# Mutating a nanobody against a Phaseoleae C2 domain-containing protein

Target, a C2 domain-containing protein from Phaseoleae (possibly a single domain of it): MDAKRTLELTVLSLEELHVDWKHAAESLYVVVRAESITSYSTGTATESGGNPSWNEKLVVDVPVHARSITLEVKCKDAPSVKDLGIARIAISDFLGGGTMAPEQCLQFLSYRLRDWEGRRSGVINFSVRVRATEKACSCSGDVVIGVPILWNRQN

Starting binder, a 122-residue nanobody (VHH): QVQLVESGGGLVQAGGSLRLSCAASGSISGLHVTGWYRQAPGKQRELVAVILSDGTTEYADSVEGRSTISSDNAKNTVYLQLSSLKPEDTAVYYCNARSISGSDDTDRYPYWGQGTQVTVSS

All structures and outcomes here were model predictions, not experimental results. Numbering runs sequentially along each chain and follows no antibody scheme.

The site centred on the target strand from Q107 to R112. In the binder's CDR3, S101 paired backbone to backbone with target S110 and R112, while binder I100 lay against target S110, Y111, R112 and V123. Binder V33, L47, V50 and E58 surrounded the ring of target F108.

Charges bordered this core. Binder D104 formed a salt bridge with target R114, as did binder R108 with target D93. Target E15 was hydrogen-bonded to binder H32 but also sat near the negative charge of binder D54.

## D54E/S101D

What the D54E/S101D mutant did to predicted binding, relative to the starting design, was reduce it sharply. The mutant had no reliable bound position, so only the old contacts offered clues. D54E kept a negative charge near target E15, and S101D added one where serine had paired with the target strand and rested against target Y111. Partly burying a carboxylate there may have been costly.

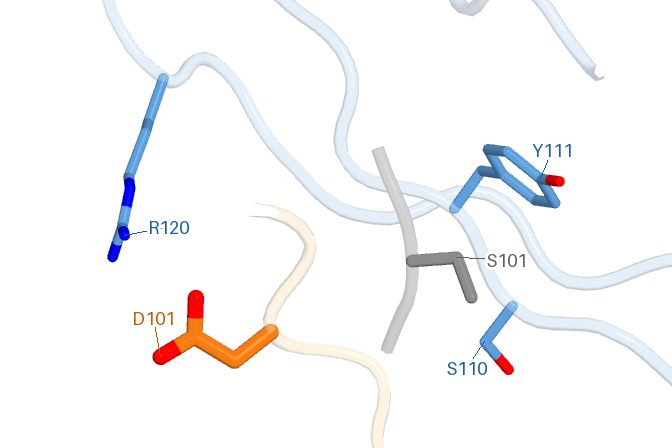
S101D, overlaid on the earlier design's pose, with the old side chain in gray, the new one in orange and target S110, Y111 and R120 in blue. Here and below, any dashes link polar atoms that lie close in one sampled model; the description keeps to bonds found in a majority of the models.

## G102P/D104S

The G102P/D104S change was predicted to hurt binding badly, and no dependable complex emerged. Binder G102 had only grazed target Y111, but glycine permits backbone angles that proline cannot adopt. D104S also removed the charge that had paired with target R114. Either a distorted loop or the missing salt bridge could have been responsible.

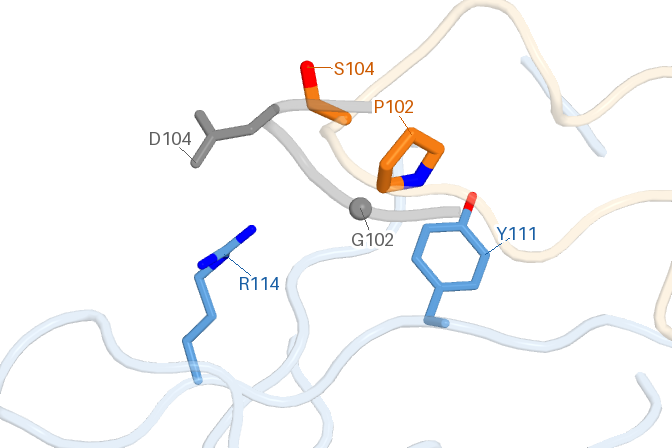
G102P and D104S, shown with target Y111 and R114.

## D54Y/S101Y/G102L

With D54Y/S101Y/G102L made, binding was expected to be far poorer than for the starting design. The mutant could not be placed with confidence. D54Y removed the like charge beside target E15, but any benefit was hidden. The other mutations put large side chains on neighbouring small residues beside target Y111, which may have crowded the backbone pairing.

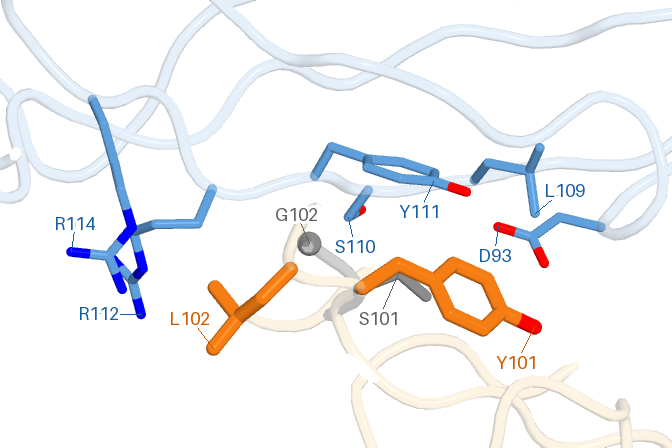
S101Y and G102L, shown with target D93, L109 to R112, and R114.

## G102M/P110L

Computed against the starting design, G102M/P110L came out strongly negative for binding, with no settled arrangement on the target. Methionine replaced the flexible glycine near target Y111, and leucine replaced the proline that had rested on target M100. Both new side chains were hydrophobic, but glycine and proline also shape a backbone, and CDR3 may have depended on that.

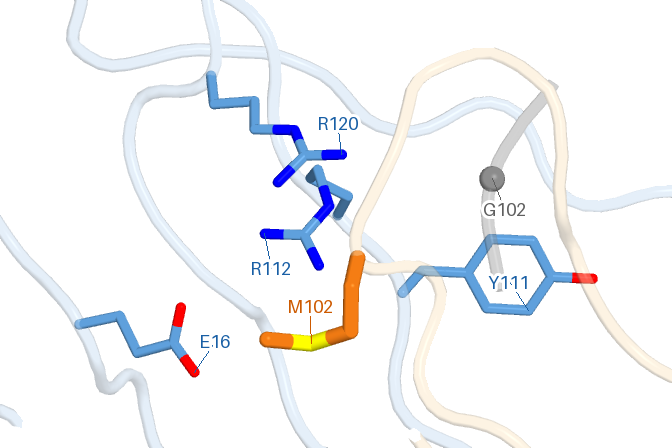
G102M, overlaid on the earlier design's pose, with target E16, Y111, R112 and R120.

## I100N/S101W

In the modelled complex, the I100N/S101W mutant bound far less favorably than the starting design, and its position was uncertain. Binder I100 had covered target S110 to R112 and V123, a nonpolar role that asparagine was unlikely to fill. Next door, tryptophan may have been too bulky for the close approach that backbone hydrogen bonds require.

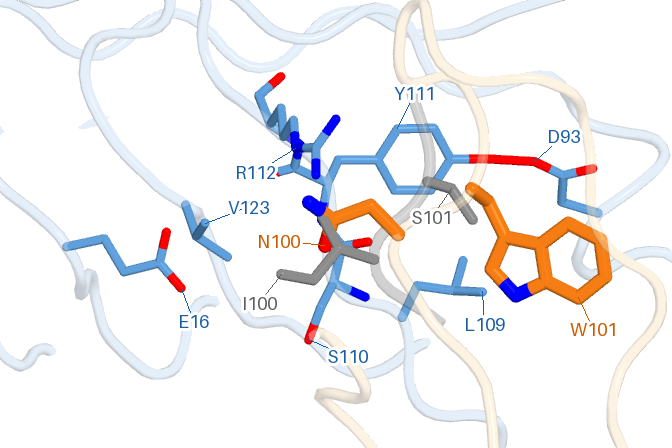
I100N and S101W, shown with target residues including L109 to R112 and V123.

## V33L/S101Y/D104P

The effect of V33L/S101Y/D104P on predicted binding was to reduce it greatly, leaving no trustworthy structure to inspect. V33L enlarged a side chain that already touched target F108, and S101Y again brought a ring to the strand pairing. D104P removed the partner of target R114 while constraining the loop. Any of these could have contributed.

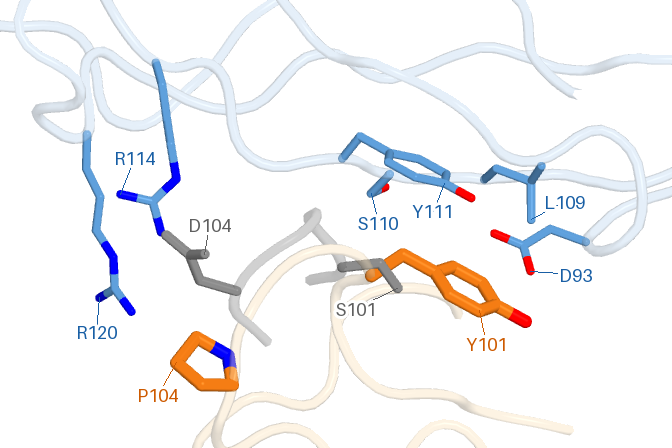
S101Y and D104P, shown with target residues including S110, Y111, R114 and R120.

## D104Q/P110M

The D104Q/P110M change hurt predicted binding, though less severely than the preceding ones. Neither new side chain held a lasting contact, so the salt bridge to target R114 and the proline's contact with target M100 were both gone. Binder R45 now leaned on target M100, apparently without making up the loss. Glutamine's failure to engage suggested that binder position 104 needed a charge as well as polarity.

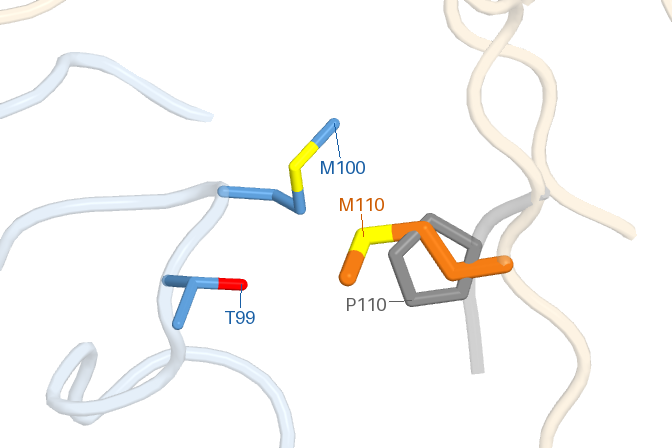
P110M, shown with target T99 and M100.

## S101G/R108K

With S101G/R108K made, binding was expected to be comparable to that of the starting design, which remained the best design so far. Binder G101 lost serine's contact with target Y111 but kept the backbone hydrogen bonds to target S110 and R112. Binder K108 did not maintain the salt bridge to target D93, and binder I100 lost touch with target S110 and V123.

These losses cost little overall. By inference, the backbone of binder position 101 mattered more than its side chain, and the bridge to target D93 was dispensable here.

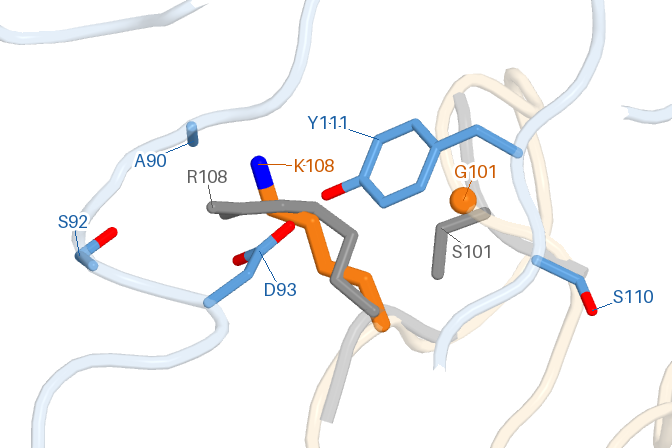
S101G and R108K, shown with target A90, S92, D93, S110 and Y111.

## E58M/I100L

Computed against the starting design, E58M/I100L was strongly negative for binding and gave no convincing complex. Methionine seemed a reasonable neighbour for target F108, and leucine kept binder position 100 hydrophobic, so the old contacts did not readily explain the result. Isoleucine's branching near the backbone, which favors extended conformations, may have mattered beside the target strand.

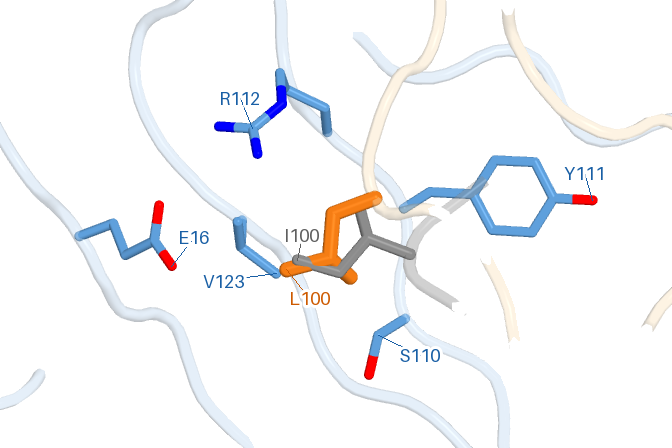
I100L, shown with target E16, S110, Y111, R112 and V123.

## D104G/T106S

As modelled, the D104G/T106S mutant bound much less favorably than the starting design and found no well-defined position. Binder T106 had made no stable contact with the target, whereas binder D104 had paired with target R114. Losing that charge and loosening the loop with glycine was the likelier explanation, although the mutations were not separated.

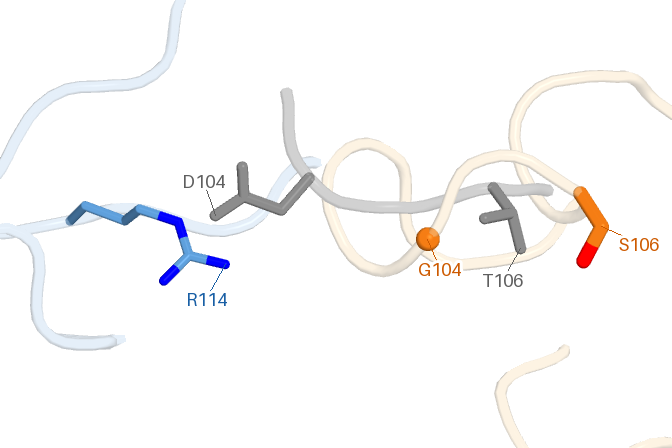
D104G and T106S, overlaid on the earlier design's pose, with target R114.

## V33E/S101I/R108L

What V33E/S101I/R108L did to predicted binding was weaken it severely, and the new contacts could not be read with confidence. V33E brought a charge into the largely nonpolar surroundings of target F108. S101I added bulk at the strand pairing, and R108L removed the charge facing target D93. Since that salt bridge had been lost cheaply in S101G/R108K, V33E and S101I were the stronger suspects.

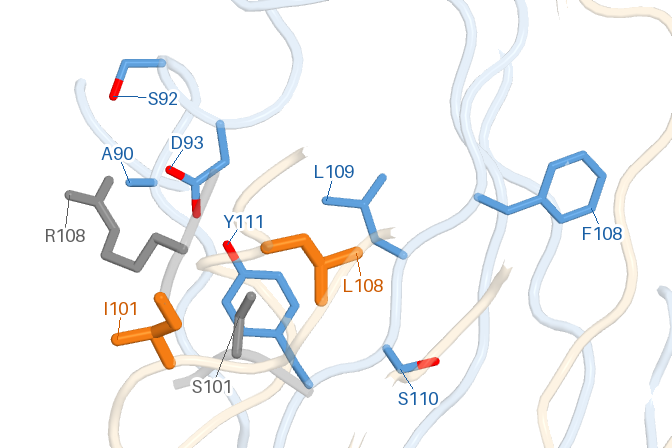
S101I and R108L, overlaid on the earlier design's pose, with target residues including D93 and F108 to Y111.

## R98M/S99I

The R98M/S99I change was predicted to hurt binding greatly, with no reliable placement on the target. Binder R98 had lain along target L109 while hydrogen-bonding to target Q107 and the backbone of target D93. Methionine could mimic arginine's nonpolar stem but not its hydrogen-bonding tip. Binder S99 had only brushed target S110, though isoleucine may have crowded that spot.

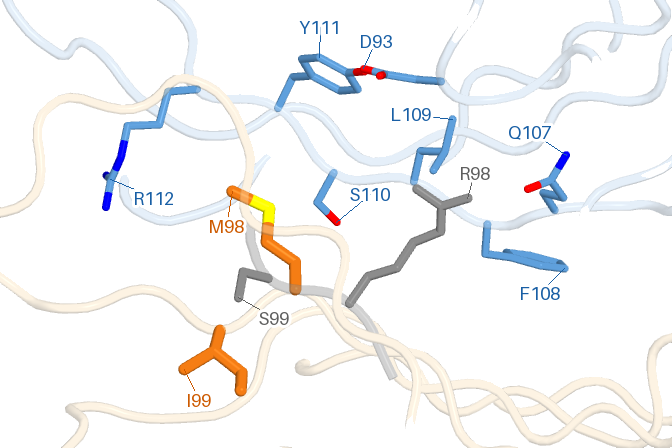
R98M and S99I, shown with target D93 and Q107 to R112.

## S53R/T56I/T106S

With S53R/T56I/T106S made, binding was expected to be better than for the starting design. This mutant became the best design so far, and all three mutations were carried forward.

In CDR2, binder S53 had scarcely reached target E15, whereas the longer, positive R53 formed a salt bridge with target E16. Binder I56 lightly touched target S13, and binder S106 still had no regular partner. Elsewhere, binder Y109 gained contact with target G98, while binder I100 lost target V123. Placing a positive charge by an acidic patch was the most plausible benefit, but no mutant tested it alone.

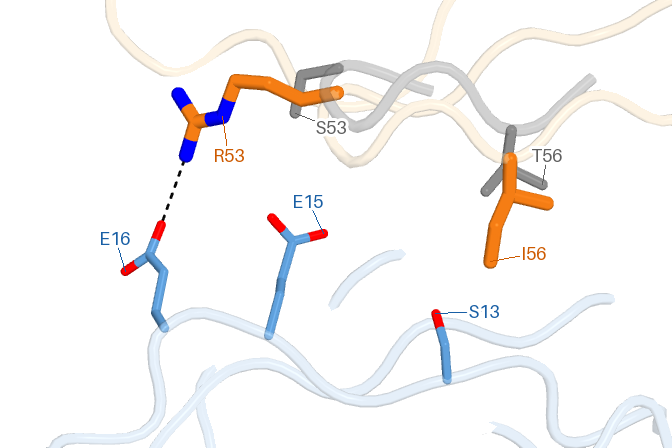
S53R and T56I, shown with target S13, E15 and E16.

## L52V/G102R/P110A

Computed against the best design so far, L52V/G102R/P110A came out strongly negative for binding, and its bound position was unresolved. L52V shortened the side chain that met target N125, and P110A removed a ring that by now rested on target T99. G102R put a long, positive side chain near target Y111 and R114. Repulsion was possible, but lost backbone freedom or lack of room better fitted the proline, leucine and methionine mutants as well.

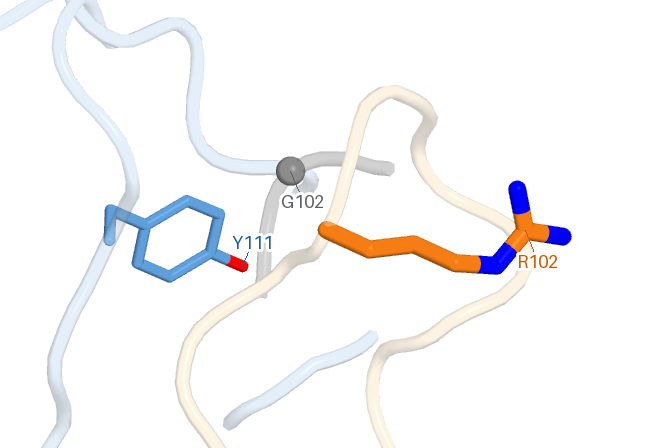
G102R, overlaid on the earlier design's pose, with target Y111.

## E58F/S103D

In the modelled complex, the E58F/S103D mutant bound more favorably than the best design so far and replaced it, so both mutations were carried forward.

Binder E58 had touched only target F108. Phenylalanine kept that contact and also reached target L12 and W151, giving a hydrophobic patch an aromatic partner in place of a charge. Binder S103 had held no lasting contact, but D103 lay against target R112 and formed salt bridges with target R112 and R120.

In addition, binder I100 regained target V123, and the backbone of binder G102 hydrogen-bonded to target R114. Binder R108 lost its packing against target D93 but kept the salt bridge. Both mutations suited their surroundings, so neither could be given sole credit.

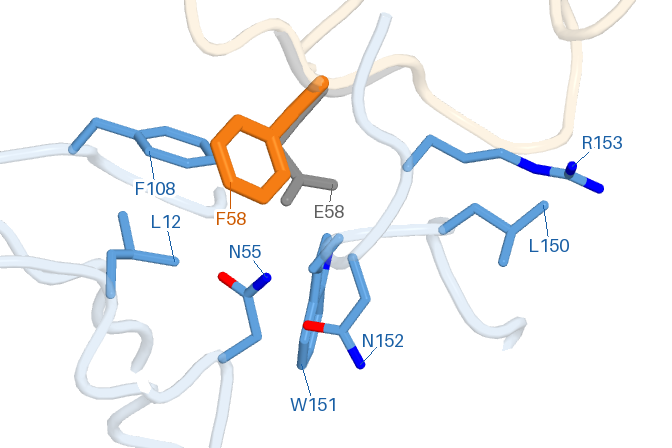
E58F, with the earlier binder overlaid on the mutant's pose, among target residues including L12, F108 and W151.

## F58L/R98N

The effect of F58L/R98N on predicted binding, relative to the best design so far, was to reduce it sharply. Binder L58 kept target F108 but lost target L12 and W151. Binder N98 hydrogen-bonded to the backbone of target F108, giving up arginine's contacts with target D93, Q107 and L109.

The whole binder also shifted. Its T34 and L52 met target F108 in place of its V33, and its R53 hydrogen-bonded to target S110. Binder H32 lost both its hydrogen bond to target E15 and its contact with target S110. The smaller side chains probably lacked the reach to hold the earlier arrangement.

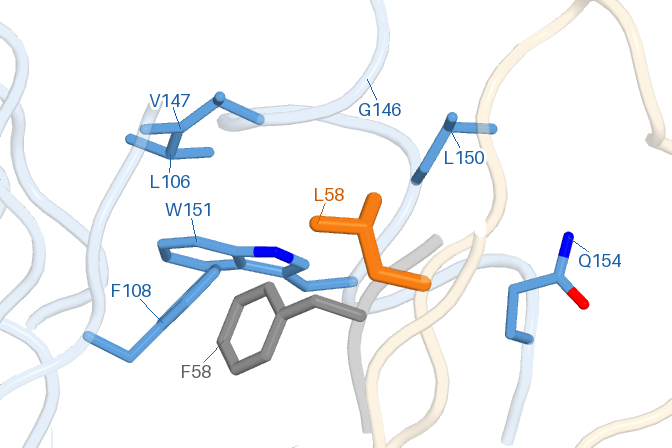
F58L, shown with target residues including L106, F108, L150 and W151.

## The final design

The best design overall was S53R/T56I/E58F/S103D/T106S. It was predicted to bind far better than the start, and its interface was modelled with confidence.

Final sequence: QVQLVESGGGLVQAGGSLRLSCAASGSISGLHVTGWYRQAPGKQRELVAVILRDGITFYADSVEGRSTISSDNAKNTVYLQLSSLKPEDTAVYYCNARSISGDDDSDRYPYWGQGTQVTVSS

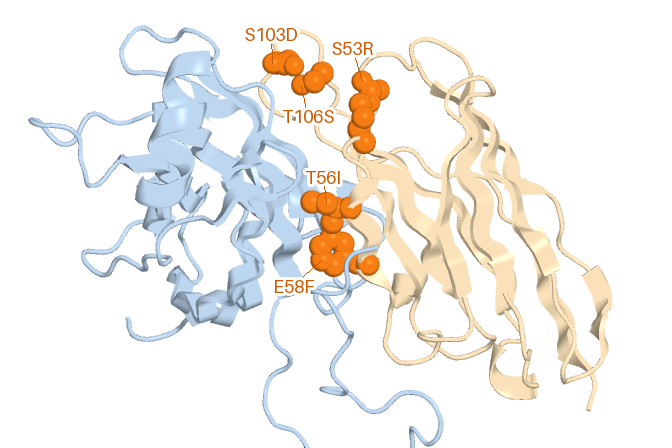
The whole final complex, with the target in pale blue, the binder in pale orange and the side chains that differ from the start as orange spheres.

## What this target wants from a binder

The predictions favored a CDR3 that paired its backbone with target S110 and R112, using isoleucine at binder position 100, serine or glycine at 101 and glycine at 102. They favored aspartates at binder positions 103 and 104, facing target R112, R120 and R114. At binder position 98, arginine supplied the length and hydrogen bonds to reach target D93 and Q107.

Around target F108, the predictions favored nonpolar side chains: binder V33, L47 and V50, with an aromatic ring at 58 extending to target L12 and W151. The binder's framework residues Y37 and W112 added hydrogen bonds to the target backbone, though neither was varied. Arginine at binder position 53 was a less certain preference, since its salt bridge to target E16 was not among the final contacts.

Because mutations always came in groups, the warnings remained inferences. The predictions argued against enlarging binder position 101, replacing binder I100, G102 or P110, removing the charge of binder D104, and shortening binder R98 or F58.